User: The target is a CENP-V/GFA domain-containing protein from Pseudomonadota: MPKIKGSCLCGEVTYYSTAEEPTMTAVCHCPDCQKQSGSAFSTNVLVPISSVVFEGDCRKQYVVKGASGEDVTRNFCGNCGSPLTTELPAFNDLAAVKAGTMVDSSWVKPDIQIWCDNTKPWSKIDEDIKSAGANPG

The starting design is an 81-residue minibinder: GYPFGMNEEEAQMMLPMIMIMLRNKLRLLKRKARRDGYSDEEFAAGLAEKRAETAAMLKKYGLAEAAPEHERLVAEVLAEQ

In silico complex, binder last:
């Protein structure tokens, strides 16, 4: 059974990764992660884009150009809206699986948190996670 | 998020995340090599191409000064039990 697997809120879209372990895990406080999640941050389990297999018919994508000119693709459920992954080809072809949609995320131990200058005062920050704070400018 | 291939200032700010990613990928490769029956010496000998590719990538994104740090992390991962 894949360690990295999950679904949207309504269950119509499911996914799994063929990667046995994540390449890394990260908490992101950036504005895009905040808007996409409706939270103060997202917790991301990074795996190769090619390792992620989706099932179900209502998956939708929101695609924008990143700073490098390559696409950033956000996969979500078109029925219930749950964000599932963000594909980052410019970041070594990794996909960020949203840990909150995983069947079991209890093993997740974030390696780093980024965009820490954008944290929210109403949300407790885990000070034990290594921080990288600066906005890219 | 931060797309890889960003400008030099953004790349410098992302350097800690990049180094963690590189260390973790190397650890995963070492564990796979051990499961496949390779000695640590055989694994180390087989890394030359990957190390050169990483050095070229760092230079491409204005991070050439991080190449010695990458070589130190390779040595650290190779020394791990």
């Amino acid at each position: 059974m894949p360690k990295i697997k999950g679904s949207c809120l309504c269950g119509e879209v499911t996914y799994y990764s063929t990667a046995e372990e994540p390449t890394m895990t990260a908490v992101c406080h950036c504005p895009d992660c905040q808007k996409q999640s409706g939270s103060a941050f997202s917790t991301n389990v990074l795996v190769p884009i090619s390792s992620v297999v989706f099932e179900g018919d209502c998956r939708k994508q929101y695609v924008v150009k990143g700073a490098s000119g390559e696409d950033v693709t956000r996969n979500f459920c078109g029925n219930c809206g749950s964000p599932l992954t963000t594909e980052l080809p410019a970041f070594n072809d990794l996909a960020a699986v949203k840990a909150g949609t995983m069947v079991d995320s209890s093993w997740v131990k974030p390696d780093i948190q980024i965009w820490c200058d954008n944290t929210k005062p109403w949300s407790k920050i885990d000070e034990d996670i290594k921080s990288a704070g600066a906005n890219p400018g | 998020g931060y797309p890889f291939g960003m400008n030099e200032e953004e790349a410098q700010m992302m350097l800690p995340m990049i180094m963690i990613m590189l260390r973790n990928k190397l650890r995963l490769l070492k564990r796979k090599a051990r499961r496949d029956g390779y000695s640590d010496e055989e694994f180390a000998a087989g890394l030359a191409e990957k190390r050169a590719e990483t050095a070229a990538m760092l230079k491409k994104y204005g991070l050439a000064e991080a190449a010695p740090e990458h070589e130190r992390l390779v040595a650290e991962v190779l020394a791990e039990q």

Where do they meet?

Reply: The binder's first helix lies across target strands and loops, covering a hydrophobic patch of Met24, Phe91, Ile112 and Ile114. Polar target residues, including Glu21, Thr23 and Asp111, border it. All structures and outcomes here are computed predictions, untested by experiment. Each candidate is compared with the reference, the best design so far.

User: What does Met17Trp do?

Reply: It ranks worse. The binder's Met17, on the first helix, rests against target Met24, Phe91, Ile112 and Ile114. Tryptophan yields no reliable pose, so a poor fit for its bulky, rigid ring is only an inference.

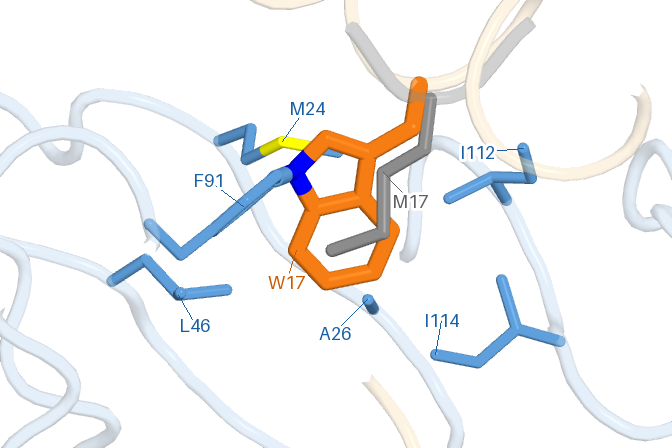
Met17Trp near target Met24, Phe91, Ile112 and Ile114, with the old side chain gray, the new one orange and target residues blue. Here and below, any dashes link polar atoms that lie close in one sampled model; a bond that most other predictions lack is treated as absent in the text.

User: And Met17Glu?

Reply: This candidate is expected to be a far weaker binder. Again it cannot be placed with confidence. Burying a charge against the hydrophobic patch is probably costly.

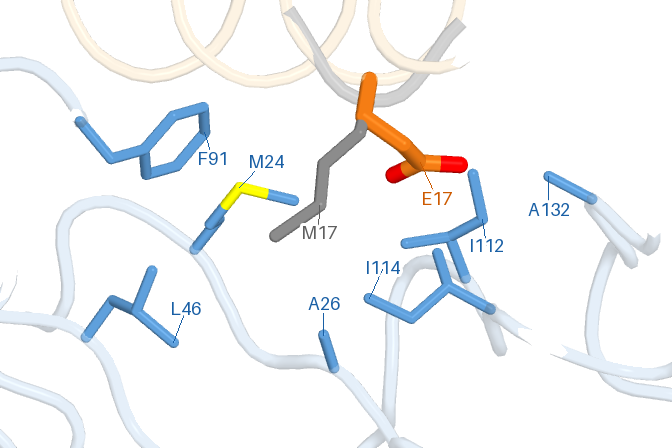
Met17Glu laid onto the reference pose, near target Met24, Phe91, Ile112 and Ile114.

User: What about Arg31Lys/Ala64Glu?

Reply: It ranks about the same, so the reference stays. On the first helix, lysine keeps arginine's positive charge and its salt bridge to target Glu21. Binder position 64, on the third helix, makes no lasting target contact with either side chain.

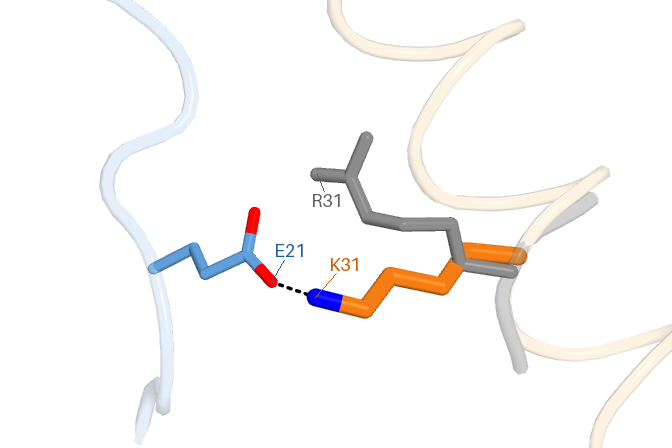
Arg31Lys beside target Glu21.

User: How does Leu28Val fare?

Reply: Predicted affinity decreases. Leu28, on the binder's first helix, leans against target Glu21, whereas the valine candidate has no dependable pose. Valine is shorter and less suited to helices, and either property might contribute.

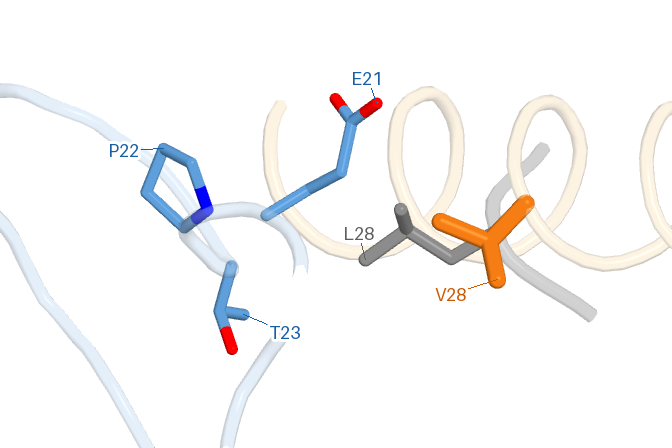
Leu28Val near target Glu21, Pro22 and Thr23.

User: And Lys25Ala, on the same helix?

Reply: It is predicted to bind more weakly. Lysine's long side chain lies against target Thr23, a contact alanine does not maintain. The pose shifts and binder Met21 meets Thr23 instead, apparently without making up the loss.

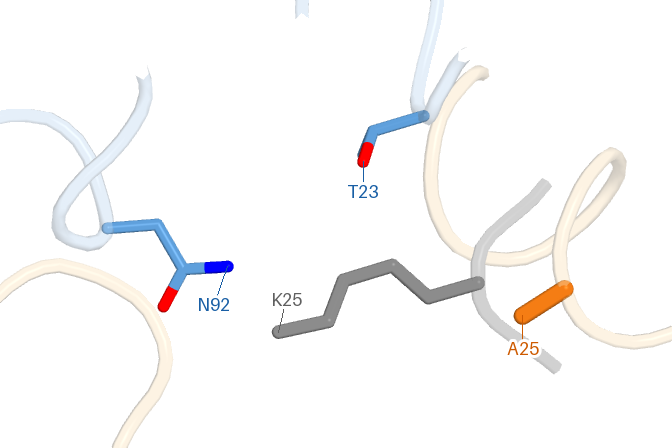
Lys25Ala near target Thr23 and Asn92.

User: What happens with Phe4Leu/Gly5Asn?

Reply: The ranking is essentially unchanged. Both positions lie in the binder's opening loop. Phe4 rests on target Phe91, while leucine only grazes target Ala90. Gly5 brushes target Ser68 and Ala90, and asparagine just Ser68. The aromatic contact seems dispensable here.

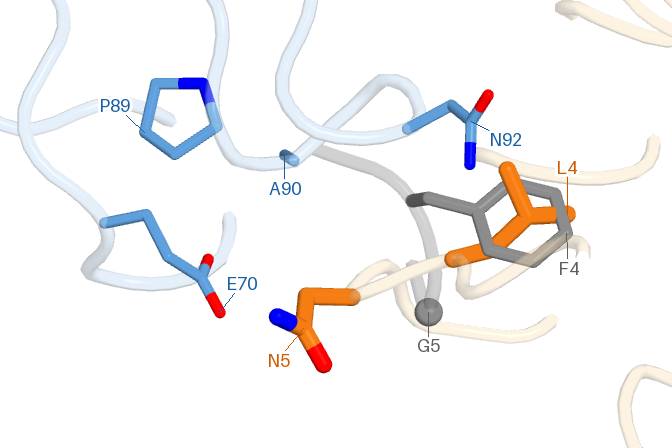
Phe4Leu/Gly5Asn near target Glu70, Pro89, Ala90 and Asn92, with the old binder laid onto the new pose.

User: What about Pro16Asp?

Reply: Predicted affinity increases, and this becomes the reference. Proline, in the first helix, hardly reaches target Ile112, whereas aspartate lies against target Lys130 and forms a salt bridge with it. That pairing probably helps, as may removing a proline from a helix.

The pose also shifts. Binder Phe4 moves from target Phe91 to Ser68, and binder Met17 and Met21 lose target Ile112 and Asn92, respectively. Binder Glu9 now sits against target Gly133, close to Asp117.

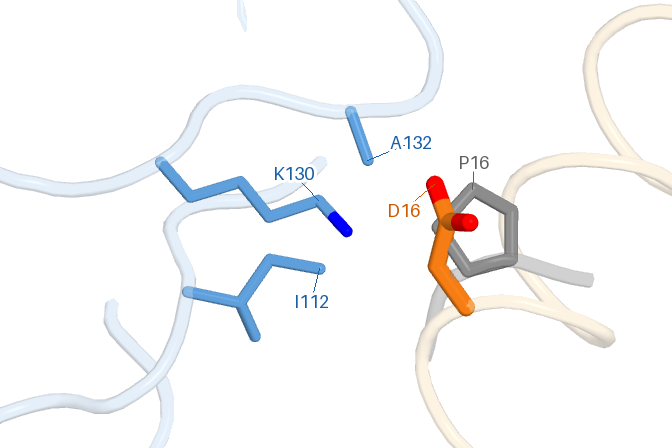
Pro16Asp near target Ile112, Lys130 and Ala132.

User: And Glu9Ser?

Reply: It is predicted to bind far more tightly, and joins Asp16 in the reference. Glu9, on the binder's first helix, touches target Gly133 and hydrogen-bonds to the Ala134 backbone, but holds its negative charge near target Asp117. Small, neutral serine only skims target Gly133, Ala134 and Asn135, so relief from repulsion probably outweighs the lost contacts. Binder Met21 also trades target Met24 for Asn92.

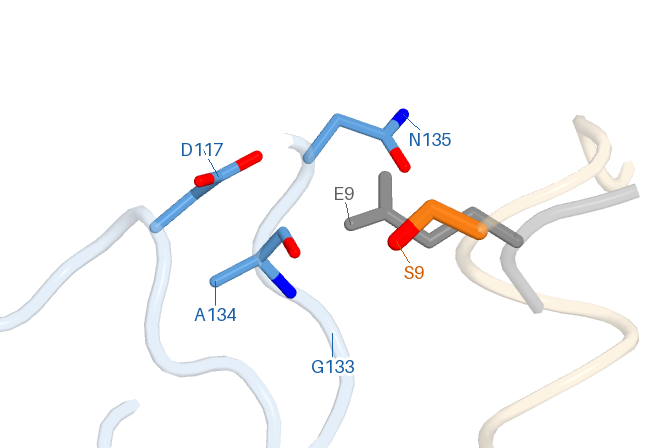
Glu9Ser near target Asp117, Gly133, Ala134 and Asn135.

User: What does Met57Asn do?

Reply: It ranks far lower. Met57, on the binder's second helix, nestles against target Phe91 and Asn92, while the shorter, polar asparagine holds no stable contact. Binder Phe4 also loses target Ser68, binder Lys60 loses its hydrogen bond to the target's Ala90 backbone, and binder Met21 moves from Asn92 back to Met24. Methionine appears to steady this side of the interface.

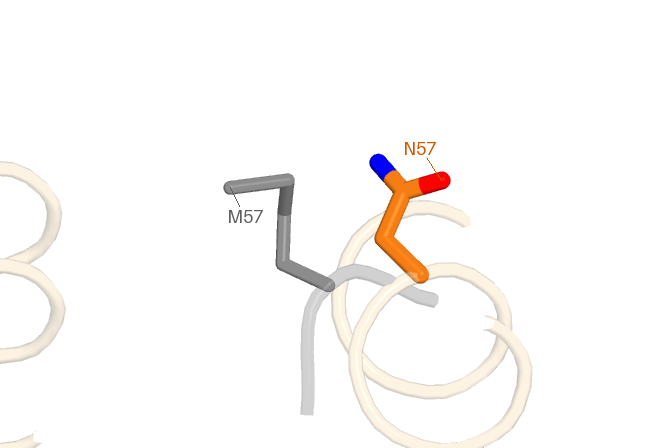
Met57Asn, with the old binder laid onto the new pose and no target residue close enough to draw.

User: And Met57Ser?

Reply: It is expected to be a weaker binder. Serine hydrogen-bonds to target Asn92 but gives up methionine's packing against Phe91, which a polar bond seemingly cannot replace. Binder Met21 again switches to target Met24, and binder Arg35 loses its salt bridge to target Glu20.

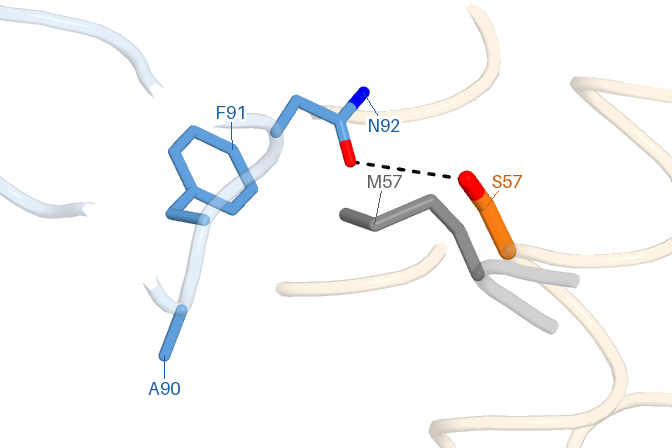
Met57Ser near target Ala90, Phe91 and Asn92.

User: How about Phe4Leu/Ser9Glu?

Reply: Predicted affinity decreases. Leucine keeps the loop's contact with target Ser68 but loses Ala67. Glutamate presses against target Gly133 and Ala134 and regains its backbone hydrogen bond, yet returns a negative charge near Asp117. Binder Met21 exchanges target Asn92 for Met24. Repulsion is the likelier cause, given the result for Glu9Ser alone, though leucine may contribute.

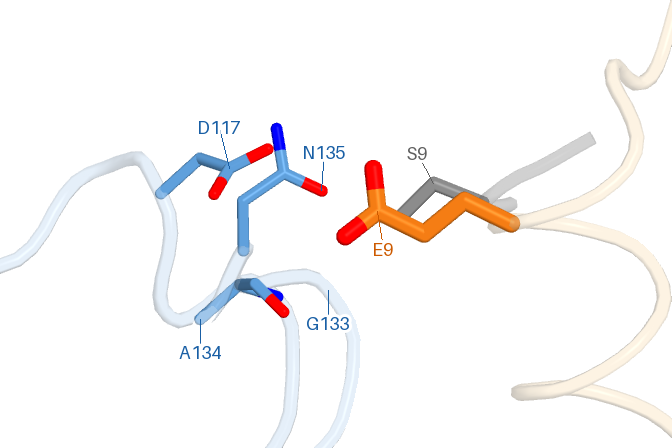
Ser9Glu near target Asp117, Gly133, Ala134 and Asn135.

User: What about Leu22Ala?

Reply: It ranks about level with the reference and is not kept. Neither side chain at this first-helix position steadily touches the target. The salt bridge from binder Arg31 to target Glu21 disappears at no evident cost.

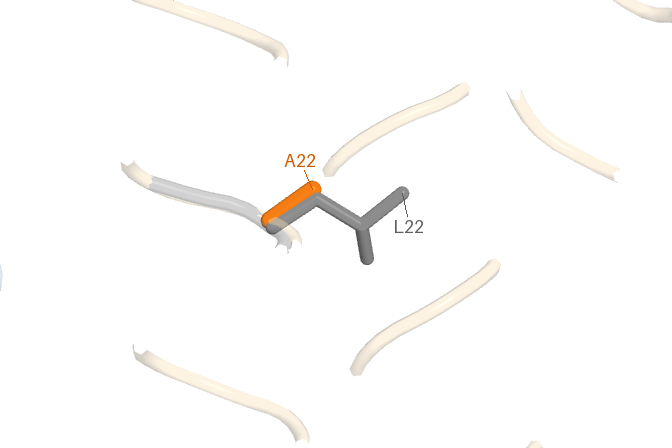
Leu22Ala, with no target residue close enough to draw.

User: And Ile20Tyr/Asn24Ile?

Reply: This candidate is predicted to bind far more weakly. On the binder's first helix, Ile20 fits against target Met24, Asp111 and Ile112, while binder Asn24 hydrogen-bonds to target Asp111 and the Thr23 backbone. The candidate adopts a different pose, with tyrosine on target Ala90 and Phe91 and isoleucine on target Trp115. Added bulk, lost hydrogen bonds or both could be responsible.

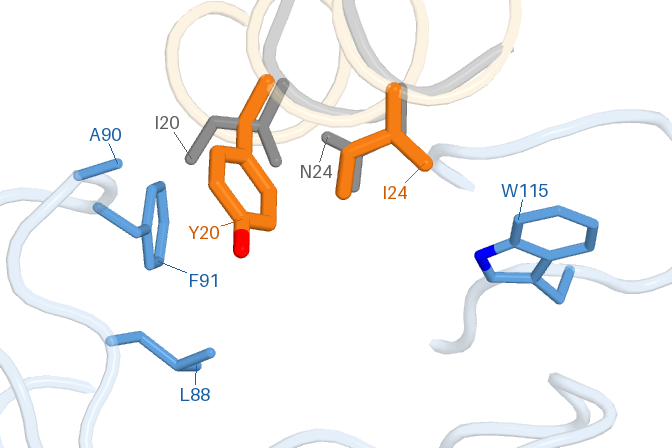
Ile20Tyr/Asn24Ile near target Leu88, Ala90, Phe91 and Trp115, with the old binder laid onto the new pose.

User: What does Leu22Ser/Lys50Ile do?

Reply: It ranks higher, and both substitutions enter the reference. These positions, on the first and second helices, have no persistent target contact before or after. The contacts do not explain the gain, and neither substitution can be credited alone.

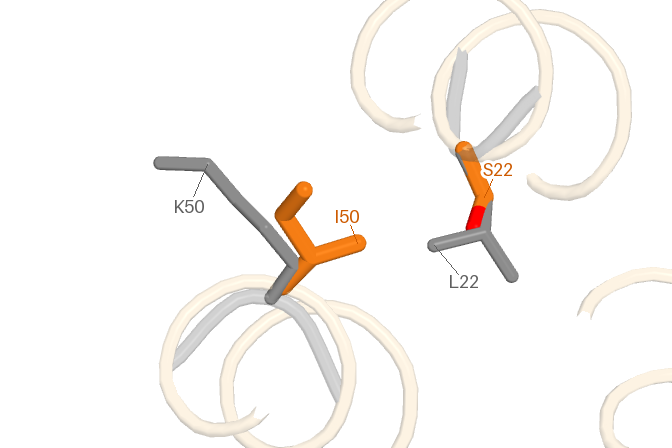
Leu22Ser/Lys50Ile, with no target residue near enough to show.

User: How does Phe4Tyr fare?

Reply: Predicted affinity is about the same, so phenylalanine stays. Both rings lie against target Ala67 and Ser68, and the added hydroxyl seems to offer little.

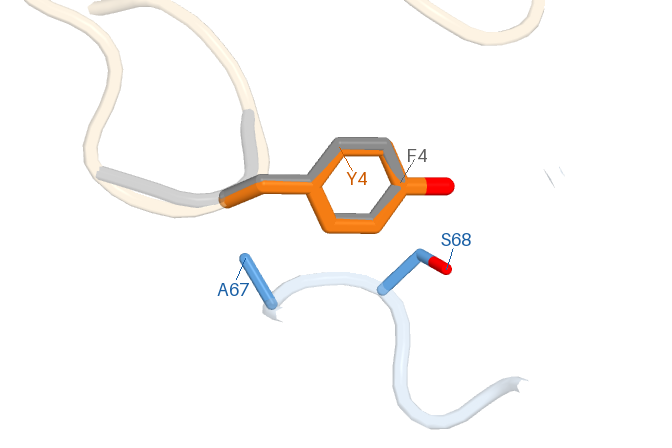
Phe4Tyr beside target Ala67 and Ser68.

User: And Tyr61Val?

Reply: It ranks lower. From the binder's second helix, Tyr61 hydrogen-bonds to the backbone of target Ala90. Valine lacks both the reach and the hydroxyl, and makes no lasting contact. Binder Met57 also loses target Phe91, suggesting that tyrosine supports this neighboring packing.

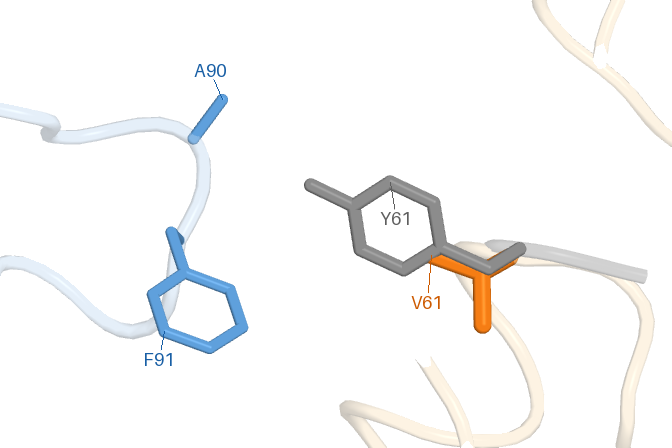
Tyr61Val near target Ala90 and Phe91.

User: What about Ser9Ala?

Reply: It is expected to bind about as tightly, and serine stays. In the current reference, binder Ser9 hydrogen-bonds to the backbone of target Ala134, while alanine merely brushes Gly133, Ala134 and Asn135. Being small and uncharged appears to matter more than that bond.

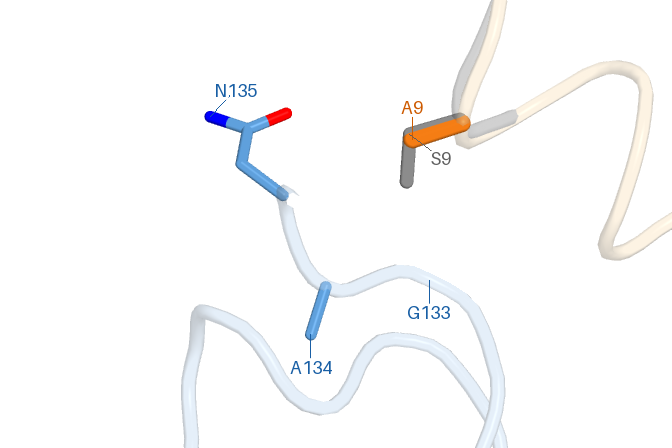
Ser9Ala near target Gly133, Ala134 and Asn135.

User: Which design ranks highest overall?

Reply: The one carrying Glu9Ser/Pro16Asp/Leu22Ser/Lys50Ile, which ranks far better than the start and has a confidently predicted interface. Its sequence is: GYPFGMNESEAQMMLDMIMIMSRNKLRLLKRKARRDGYSDEEFAAGLAEIRAETAAMLKKYGLAEAAPEHERLVAEVLAEQ

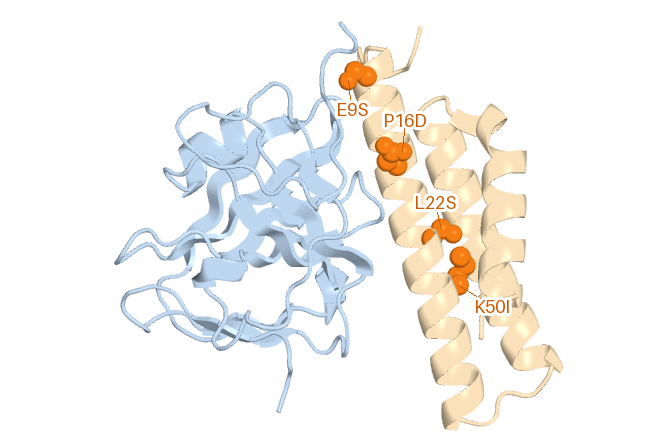
The final complex, with the target pale blue, the binder pale orange and side chains that differ from the start as orange spheres.

User: What does this target want from a binder?

Reply: The predictions favor a hydrophobic center, with flexible Met17 and Ile20 on the target patch around Met24, and binder Met57 against target Phe91. Around it, they favor hydrogen bonds from binder Asn24 to target Thr23 and Asp111, and from binder Tyr61 to target Ala90, although positions 20 and 24 are only assessed together.

At the edges, they favor an acidic binder residue at 16 facing target Lys130, and a small, neutral one at 9 near target Asp117. Binder position 31 tolerates arginine or lysine, and position 4 is fairly permissive. Binder Ser22 and Ile50 are favored as a pair, for unclear reasons.

In the binder, the predictions argue against bulk or negative charge at 17, glutamate at 9, short polar side chains at 57, and shortening Lys25, Leu28 or Tyr61.